# Design review: an antibody Fv against an HNH endonuclease

The target was an HNH endonuclease, or possibly one domain of it. Its site combined a stretch of loop with a neighbouring helical surface.

Target sequence: MRTKNAKAITKAESAYLGWVKSQPCGVCGQAGPSDAHHIEQGKHFLCIPLCKDCHQGSFNGLHGQARIWSVLKKTELSVLNDTIGAYSR

Starting Fv: VH: QITLKESGPTLVKPTQTLTLTCTVSGFSSIINLDNWIRQPPGKALEWLGVIDSSGSAQYNAAFMSRLTITKDNSKNQVVLTMNNMDPVDTATYYCARLVLDPGLTSKMYWGQGTLVTVSS VL: DIQMTQSPSSLSASVGDRVTITCKASQDVYIFLAWYQQKPGKAPKLLIYDASYRDTGVPDRFSGSGYGTDFTFTISSLQPEDIATYFCQQNFKVPLTFGQGTKLEIK

Backbone model:
Amino acid sequence: MRTKNAKAITKAESAYLGWVKSQPCGVCGQAGPSDAHHIEQGKHFLCIPLCKDCHQGSFNGLHGQARIWSVLKKTELSVLNDTIGAYSR
Amino acid sequence: QITLKESGPTLVKPTQTLTLTCTVSGFSSIINLDNWIRQPPGKALEWLGVIDSSGSAQYNAAFMSRLTITKDNSKNQVVLTMNNMDPVDTATYYCARLVLDPGLTSKMYWGQGTLVTVSS
Amino acid sequence: DIQMTQSPSSLSASVGDRVTITCKASQDVYIFLAWYQQKPGKAPKLLIYDASYRDTGVPDRFSGSGYGTDFTFTISSLQPEDIATYFCQQNFKVPLTFGQGTKLEIK
């Protein structure tokens, strides 16, 4: 049986997303607030902080040419690992 | 290999619209961002705007009310339209292609430029 | 906007001298900096791209270095044909911005 609505966000997930938005960009280090980019839609712990340039910028953004990601040797998963590490301490 | 050539009028009267065409030849296999840049006599270069392969353009805020950049991929042409020209817009106008490679190579290729004089 | 500040604005040197020009970006541009030579009435000629790589056909005496905000351009042994204006340009993000230039003269 399929639910009519998307799964409700838990308190733990909401706390994590709030914290992510307050963090510096996981790629370039630009001070927050950051976009909370979902690596997989609906998976709220699979979320990383990105500034608008590293997220959506045409030259450097993940959804653009991703130049800064390549220079810094970052991937969504490597940034997630760093983000989880920071959140845990 | 990659060559760019600007063409269009060299003399424009104040208030008229300038239209310049950049024709690009040579193979460019990867991501290309086509720029218009100008240089007033004896002054620094000024970036005007850029257009990507999809036709999405971004403009220098100081000029964006007067600028339109369009692209015709079938003719390998990039067109600059600049309205309401003034004598202060007298400059050499360059088109330039920024070629982006997956290997982090970012090279800009320049046309020879065309001098546009705005005077009565 | 990222300001590019170049030093010095003019320079006079002798043939054979080592010439150094610096460029400072107001924000991090990583490696996305180019150096150009421009002679009067000519289009800019790319010398160095991605901070440190020489373009095809550029003599070995031209070099670039730096990362982030501080960049250096060097001519190891100045030649008579190197009389020109030199400038840096960031292509990290729009608007693309240029240094004001360094006019190089030979004594």

Every structure and binding outcome described here was computed, and none was measured. Binder residues carry a VH or VL label and are numbered sequentially along each chain; unlabelled residues belong to the target.

The loop side of the site comprised Ser58, Phe59, Asn60 and Gln65, and the helical side Arg67, Ile68, Ser70, Val71 and Leu72, with Cys28 and Asp53 nearby. At the start, VH Leu33, VH Leu98, VL Val94 and VL Leu96 surrounded Phe59. VL Tyr30, VL Ile31 and VL Phe32 lay along the helix, while VL Asn91 and VL Phe92 supplied hydrogen bonds. Each trial was made from, and compared with, the baseline, meaning the best design up to that point.

## 1. VL Phe92→Tyr

The predicted binding outcome for VL Phe92→Tyr, compared with the starting design, was a gain. Both versions of this CDR-L3 residue packed against Asn60 and Ile68 and made backbone hydrogen bonds to Asn60 and Arg67. Elsewhere, VH Leu104 lost contact with Val71. The added hydroxyl may suit the partly polar surroundings, but no new contact explained the gain. This design became the baseline.

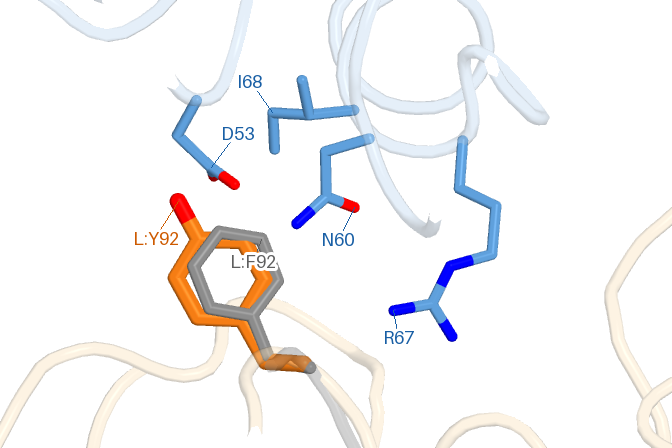
VL Phe92→Tyr, with the old side chain in gray, the new in orange, and target Asp53, Asn60, Arg67 and Ile68 in blue. Each close-up shows one of several predicted models, with close polar atoms joined by dashes; some don't hold up in repeat predictions, and the text doesn't count them.

## 2. VH Ser106→Leu

VH Ser106→Leu pushed predicted binding downward. The serine, in CDR-H3, had only grazed Arg67. The variant could not be placed reliably on the target, so no contacts were available to explain why the larger, nonpolar side chain hurt in this background. The baseline was kept.

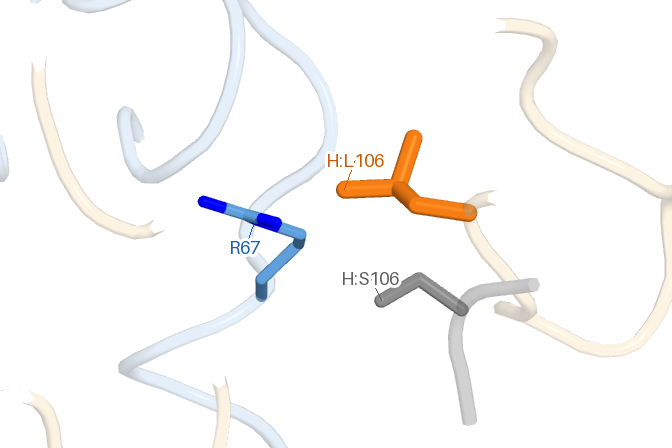
VH Ser106→Leu beside target Arg67.

## 3. VH Leu33→Met + VH Leu104→Ile

VH Leu33→Met + VH Leu104→Ile left the Fv a roughly equal binder in the prediction. In CDR-H1, the leucine had touched Ser58, Phe59 and Gln65, whereas methionine touched only Phe59. Neither residue at VH 104, in CDR-H3, engaged the target consistently. The hydrogen bond to Ser58 passed from VH Asp52 to VH Gln58, and VH Leu100 gained contact with Arg67, so gains and losses may have cancelled. The baseline stood.

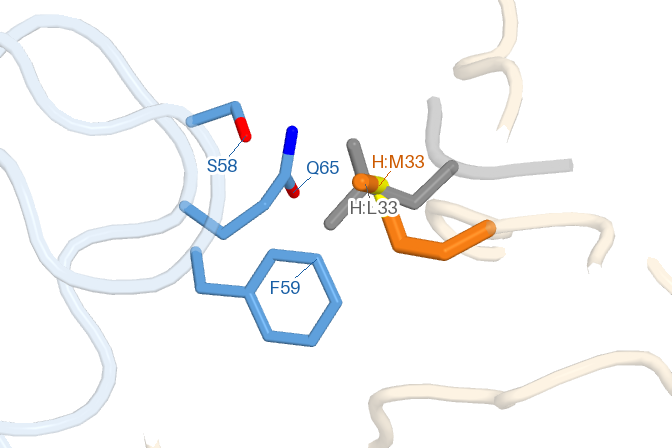
VH Leu33→Met with target Ser58, Phe59 and Gln65.

## 4. VH Gly103→Pro

Following VH Gly103→Pro, the modelled complex showed essentially unchanged binding. The glycine had made no lasting contact, and proline merely brushed Ser70. VH Leu100 picked up Arg67 and VH Leu104 picked up Val71, while VH Leu33 let go of Ser58. CDR-H3 apparently tolerated a stiffer backbone here without profiting from it, and the change was set aside.

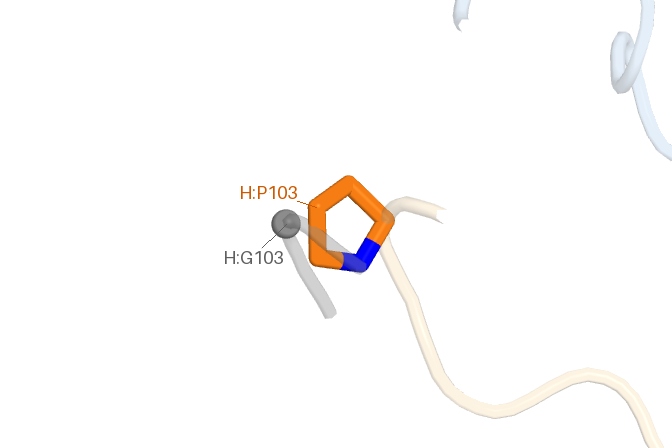
VH Gly103→Pro, with no target residue near enough to draw.

## 5. VH Asn32→Val + VH Leu33→Gln + VL Asn91→Ser + VL Tyr92→Ser

Put simply, VH Asn32→Val + VH Leu33→Gln + VL Asn91→Ser + VL Tyr92→Ser was predicted to make the Fv stick far less tightly. VH Asn32 had skimmed Gln65, and VH Leu33 had covered Ser58, Phe59 and Gln65. Both VL residues had hydrogen-bonded to Arg67, with the tyrosine also resting on Asn60 and Ile68. The variant gave no dependable bound structure. Shortening both CDR-L3 side chains plausibly removed important support, but the four effects could not be separated. All were discarded.

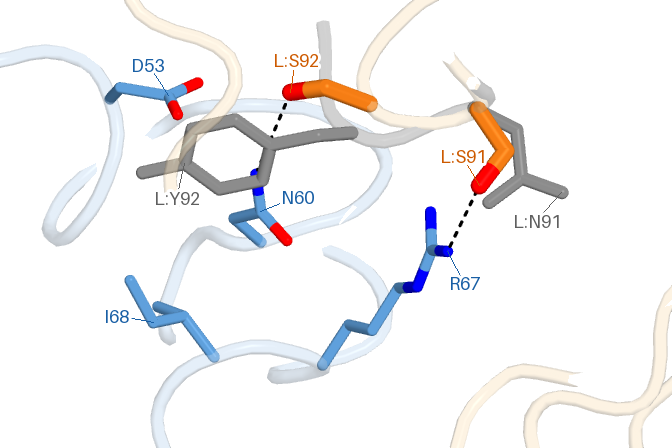
VL Tyr92→Ser + VL Asn91→Ser with target Asp53, Asn60, Arg67 and Ile68.

## 6. VH Leu33→Met + VH Asp52→Glu + VH Leu104→Ile + VH Ser106→Leu

Against the baseline, the computed outcome for VH Leu33→Met + VH Asp52→Glu + VH Leu104→Ile + VH Ser106→Leu was a gain in binding. VH Leu106 now packed against both Phe59 and Arg67. VH Glu52, in CDR-H2, preserved the hydrogen bond to Ser58, VH Met33 kept only Phe59, and VH Ile104 had no stable contact. VH Val50, VL Val94 and VL Leu96 came away from Phe59.

VH Ser106→Leu had hurt alone, and two of its companions had been neutral as a pair, which suggests that the changes depended on one another. The glutamate was the only newcomer, but it was never tested by itself. All four entered the baseline.

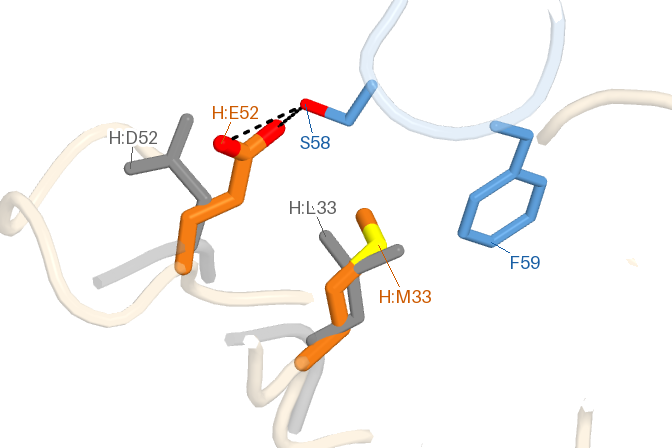
VH Leu33→Met + VH Asp52→Glu near target Ser58 and Phe59, with the old binder laid onto the new pose.

## 7. VL Phe32→His

VL Phe32→His drove predicted binding sharply downward. This CDR-L1 phenylalanine had lain against Arg67, Ile68 and Val71, and the variant's position on the target was uncertain. A smaller, more polar ring probably made a poor partner for two aliphatic side chains and the hydrocarbon stem of arginine. Phenylalanine was retained.

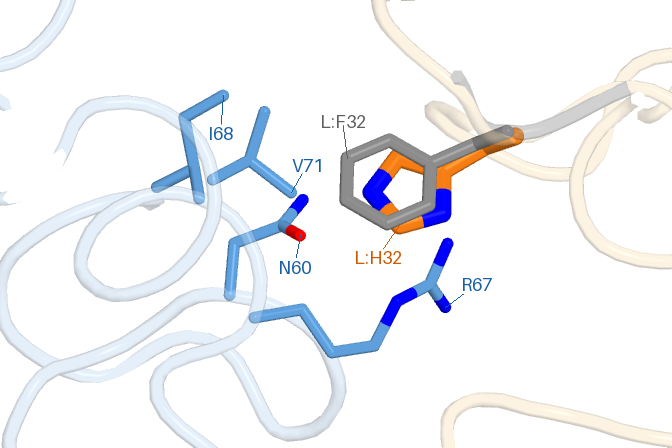
VL Phe32→His near target Asn60, Arg67, Ile68 and Val71, with the variant laid onto the earlier design's pose.

## 8. VH Leu106→His

VH Leu106→His left the Fv about as good a predicted binder as before. Histidine kept the leucine's contact with Arg67 but not that with Phe59, and VL Phe32 lost Ile68. Reaching Phe59 from this position therefore seemed dispensable. Leucine stayed in the baseline.

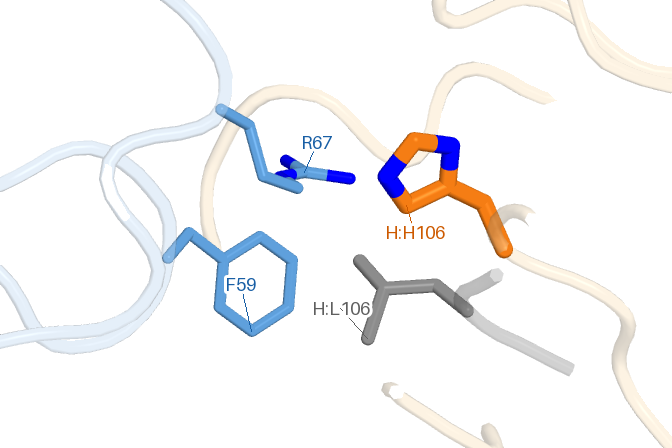
VH Leu106→His with target Phe59 and Arg67.

## 9. VL Val94→Thr

Following VL Val94→Thr, the complex showed improved binding in the prediction. The CDR-L3 valine no longer had a consistent contact, whereas threonine sat against Phe59. VL Leu96 also returned to that ring, although VH Ile31 lost Gln65. Threonine keeps valine's branched shape while replacing a methyl with a hydroxyl, which may have helped the loop settle around Phe59. The change was carried forward.

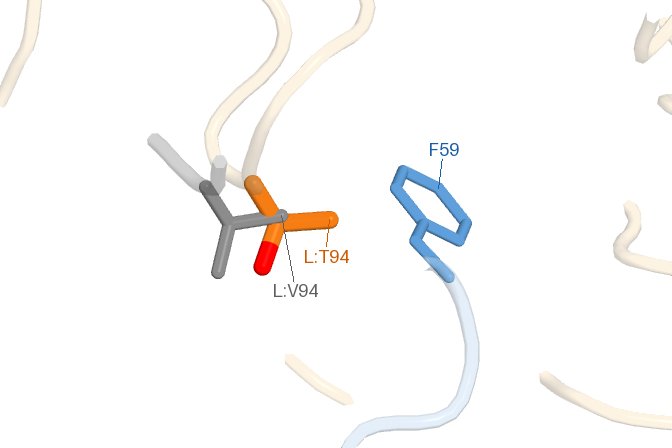
VL Val94→Thr beside target Phe59.

## 10. VH Met33→Glu + VH Leu98→Met + VH Leu100→Arg + VL Ile31→Pro

VH Met33→Glu + VH Leu98→Met + VH Leu100→Arg + VL Ile31→Pro made the modelled Fv hold the target much less tightly. VH Met33 and VH Leu98 had contacted Phe59, VH Leu100 had met Gln65, and VL Ile31 had covered Val71. No trustworthy arrangement emerged for the variant. An acid beside Phe59, a positive charge near Arg67 and a proline in CDR-L1 were all plausible liabilities, though none was isolated. The set was dropped.

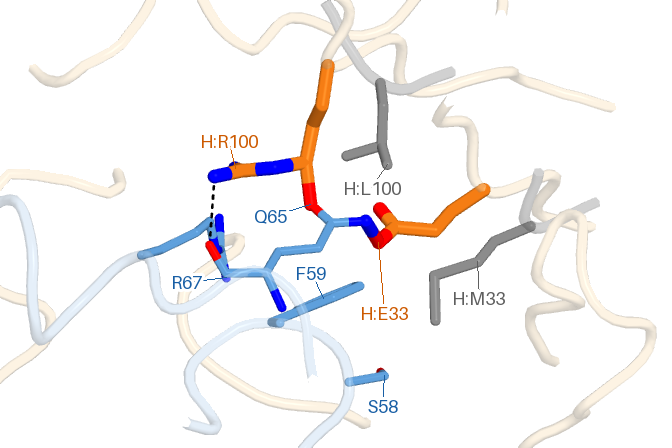
VH Leu100→Arg + VH Met33→Glu with target Ser58, Phe59, Gln65 and Arg67.

## 11. VH Ile31→Phe + VH Pro102→Ser

For VH Ile31→Phe + VH Pro102→Ser, the predicted result was a gain over the baseline. The CDR-H1 isoleucine had lacked a steady partner, but phenylalanine spanned Ser58, Phe59 and Gln65. VH 102, in CDR-H3, made no regular contact in either form. VH Ile104 gained Arg67, while VH Glu52 lost its hydrogen bond to Ser58 and VH Leu100 eased off Gln65. The broad ring offered the most visible explanation, but a more flexible CDR-H3 could also have contributed. Both changes joined the baseline.

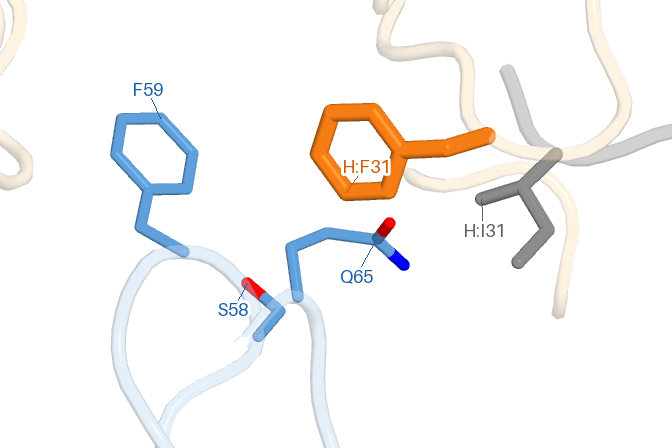
VH Ile31→Phe with target Ser58, Phe59 and Gln65.

## 12. VH Phe31→Asp + VL Asp55→Glu + VL Asn91→Asp + VL Tyr92→Phe

VH Phe31→Asp + VL Asp55→Glu + VL Asn91→Asp + VL Tyr92→Phe moved computed binding downward. VH Asp31 gave up the ring's packing on the target loop, and VL 55, in CDR-L2, remained unengaged. VL Asp91 kept its backbone hydrogen bond to Arg67 and turned the side-chain bond into a salt bridge. VL Phe92 matched the tyrosine's contacts, and VH Glu52 regained its bond to Ser58. The new polar interactions apparently could not offset the lost packing and the reversal of trial 1, though individual effects were unresolved. The baseline was kept.

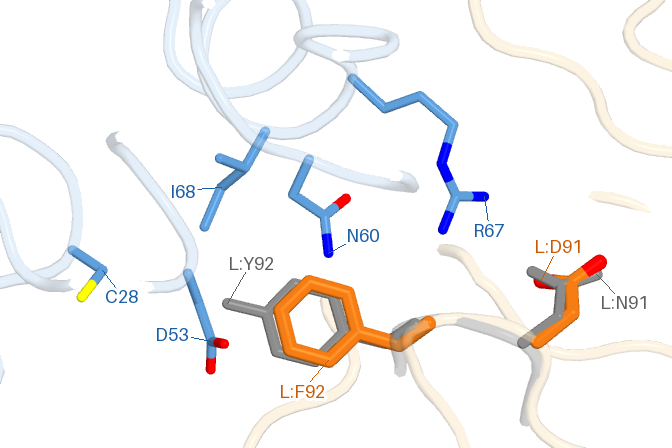
VL Tyr92→Phe + VL Asn91→Asp with target Cys28, Asp53, Asn60, Arg67 and Ile68.

## 13. VL Tyr92→Arg

VL Tyr92→Arg left the Fv a weaker predicted binder. Arginine kept the backbone hydrogen bonds to Asn60 and Arg67 and added a salt bridge to Asp53, but lost the packing against Asn60 and Ile68. That packing, shared by phenylalanine and tyrosine, seemed worth more than the charge pair, perhaps because charged groups are costly to strip of water. Tyrosine stayed.

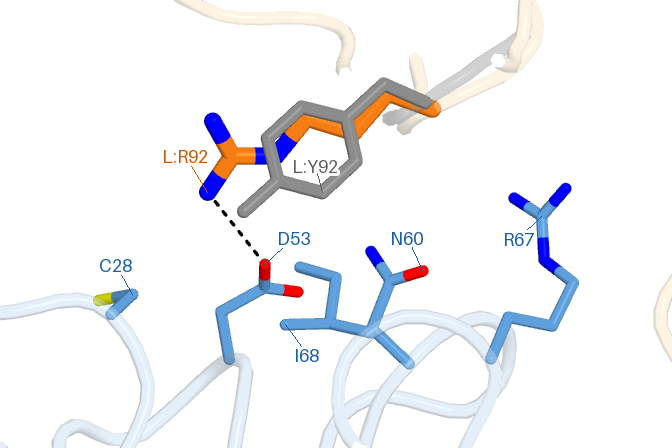
VL Tyr92→Arg with target Cys28, Asp53, Asn60, Arg67 and Ile68.

## 14. VH Gly103→Pro

After VH Gly103→Pro, now made on the newer baseline, the complex showed little change in predicted binding. Proline lightly touched Gln65 and Arg67 where glycine had no persistent contact, and VH Ile104 reached Val71. As in trial 4, these additions seemed to matter little, and glycine remained.

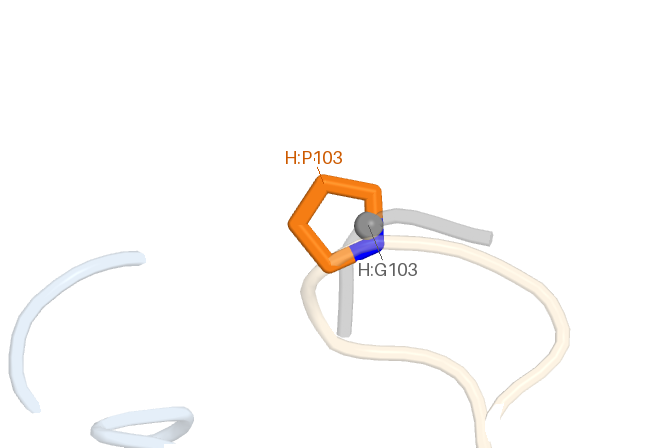
VH Gly103→Pro, with no target residue close enough to be shown.

## 15. VH Leu100→Met

With VH Leu100→Met, the Fv was expected to stick about as tightly as before. The CDR-H3 leucine had only just reached Gln65, while methionine packed against Gln65 and Arg67. The cost of ordering a more flexible side chain may have cancelled the extra contact. The change was not adopted.

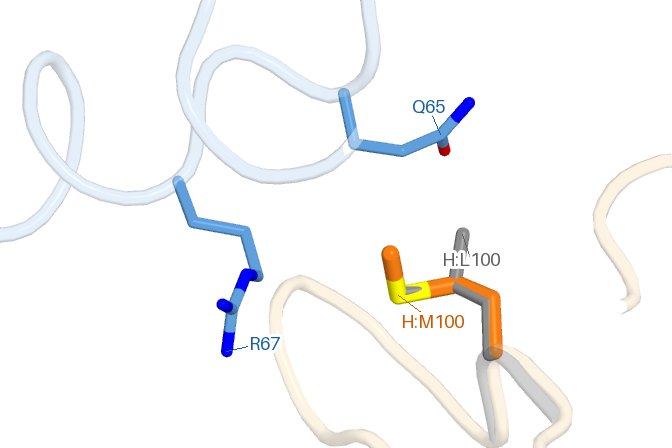
VH Leu100→Met with target Gln65 and Arg67.

## 16. VH Phe31→Ile + VH Leu106→Ile + VL Phe32→Ser + VL Leu96→Arg

The predicted outcome for VH Phe31→Ile + VH Leu106→Ile + VL Phe32→Ser + VL Leu96→Arg, relative to the baseline, was a large loss of binding. VH Phe31 had covered Ser58, Phe59 and Gln65, and VH Leu106 had bridged Phe59 and Arg67. VL Phe32 had rested on Arg67 and Val71, and VL Leu96 on Phe59. The variant could not be positioned with confidence. Removing two rings and putting a charge beside Phe59 probably undermined both halves of the site, although no single change could be blamed. None was kept.

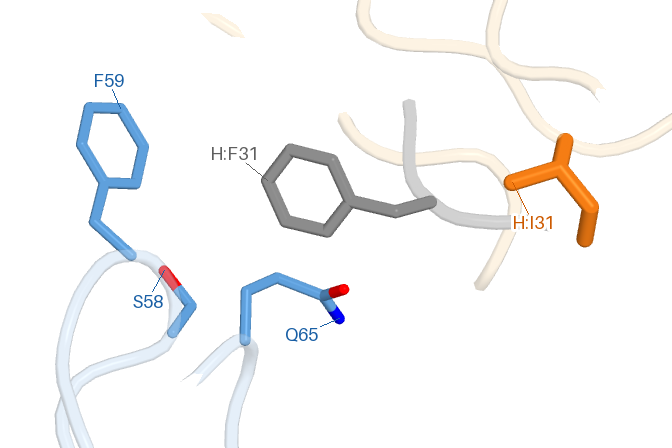
VH Phe31→Ile near target Ser58, Phe59 and Gln65, with the variant laid onto the earlier design's pose.

## The final design

The best design came from trial 11: VH: QITLKESGPTLVKPTQTLTLTCTVSGFSSIFNMDNWIRQPPGKALEWLGVIESSGSAQYNAAFMSRLTITKDNSKNQVVLTMNNMDPVDTATYYCARLVLDSGITLKMYWGQGTLVTVSS VL: DIQMTQSPSSLSASVGDRVTITCKASQDVYIFLAWYQQKPGKAPKLLIYDASYRDTGVPDRFSGSGYGTDFTFTISSLQPEDIATYFCQQNYKTPLTFGQGTKLEIK

It carried VH Ile31→Phe + VH Leu33→Met + VH Asp52→Glu + VH Pro102→Ser + VH Leu104→Ile + VH Ser106→Leu + VL Phe92→Tyr + VL Val94→Thr. Its predicted binding was far better than the starting design's, with moderate confidence in the modelled interface.

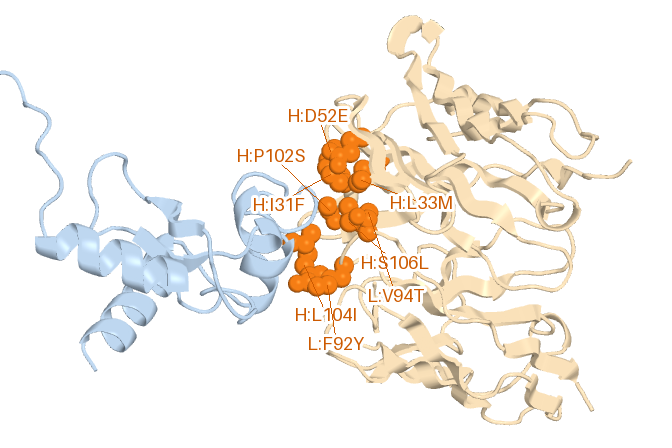
The whole final complex, with the target in pale blue, the binder in pale orange and side chains that differ from the start as orange spheres.

## What this target wants from a binder

The predictions favoured largely nonpolar packing around Phe59 and Arg67. On the loop side, the best arrangement had an aromatic ring at VH 31, hydrophobic side chains at VH 33, VH 98 and VL 96, and threonine at VL 94. VH Leu106 linked the two target residues, though it appeared in a gain only alongside other changes, and histidine then served about as well.

On the helical side, they favoured phenylalanine at VL 32, with VL Tyr30 and VL Ile31 covering Ile68, Val71 and Leu72, and VH Ile104 beside Arg67. VL Asn91 supplied hydrogen bonds to Arg67, and tyrosine was the preferred residue at VL 92.

The clearest things to avoid were histidine at VL 32 and trading the ring at VL 92 for a salt bridge. Combined changes also argued, less specifically, against charges around Phe59 and against serines at VL 91 and VL 92. Extra contact from VH 100 or VH 103 brought no predicted benefit.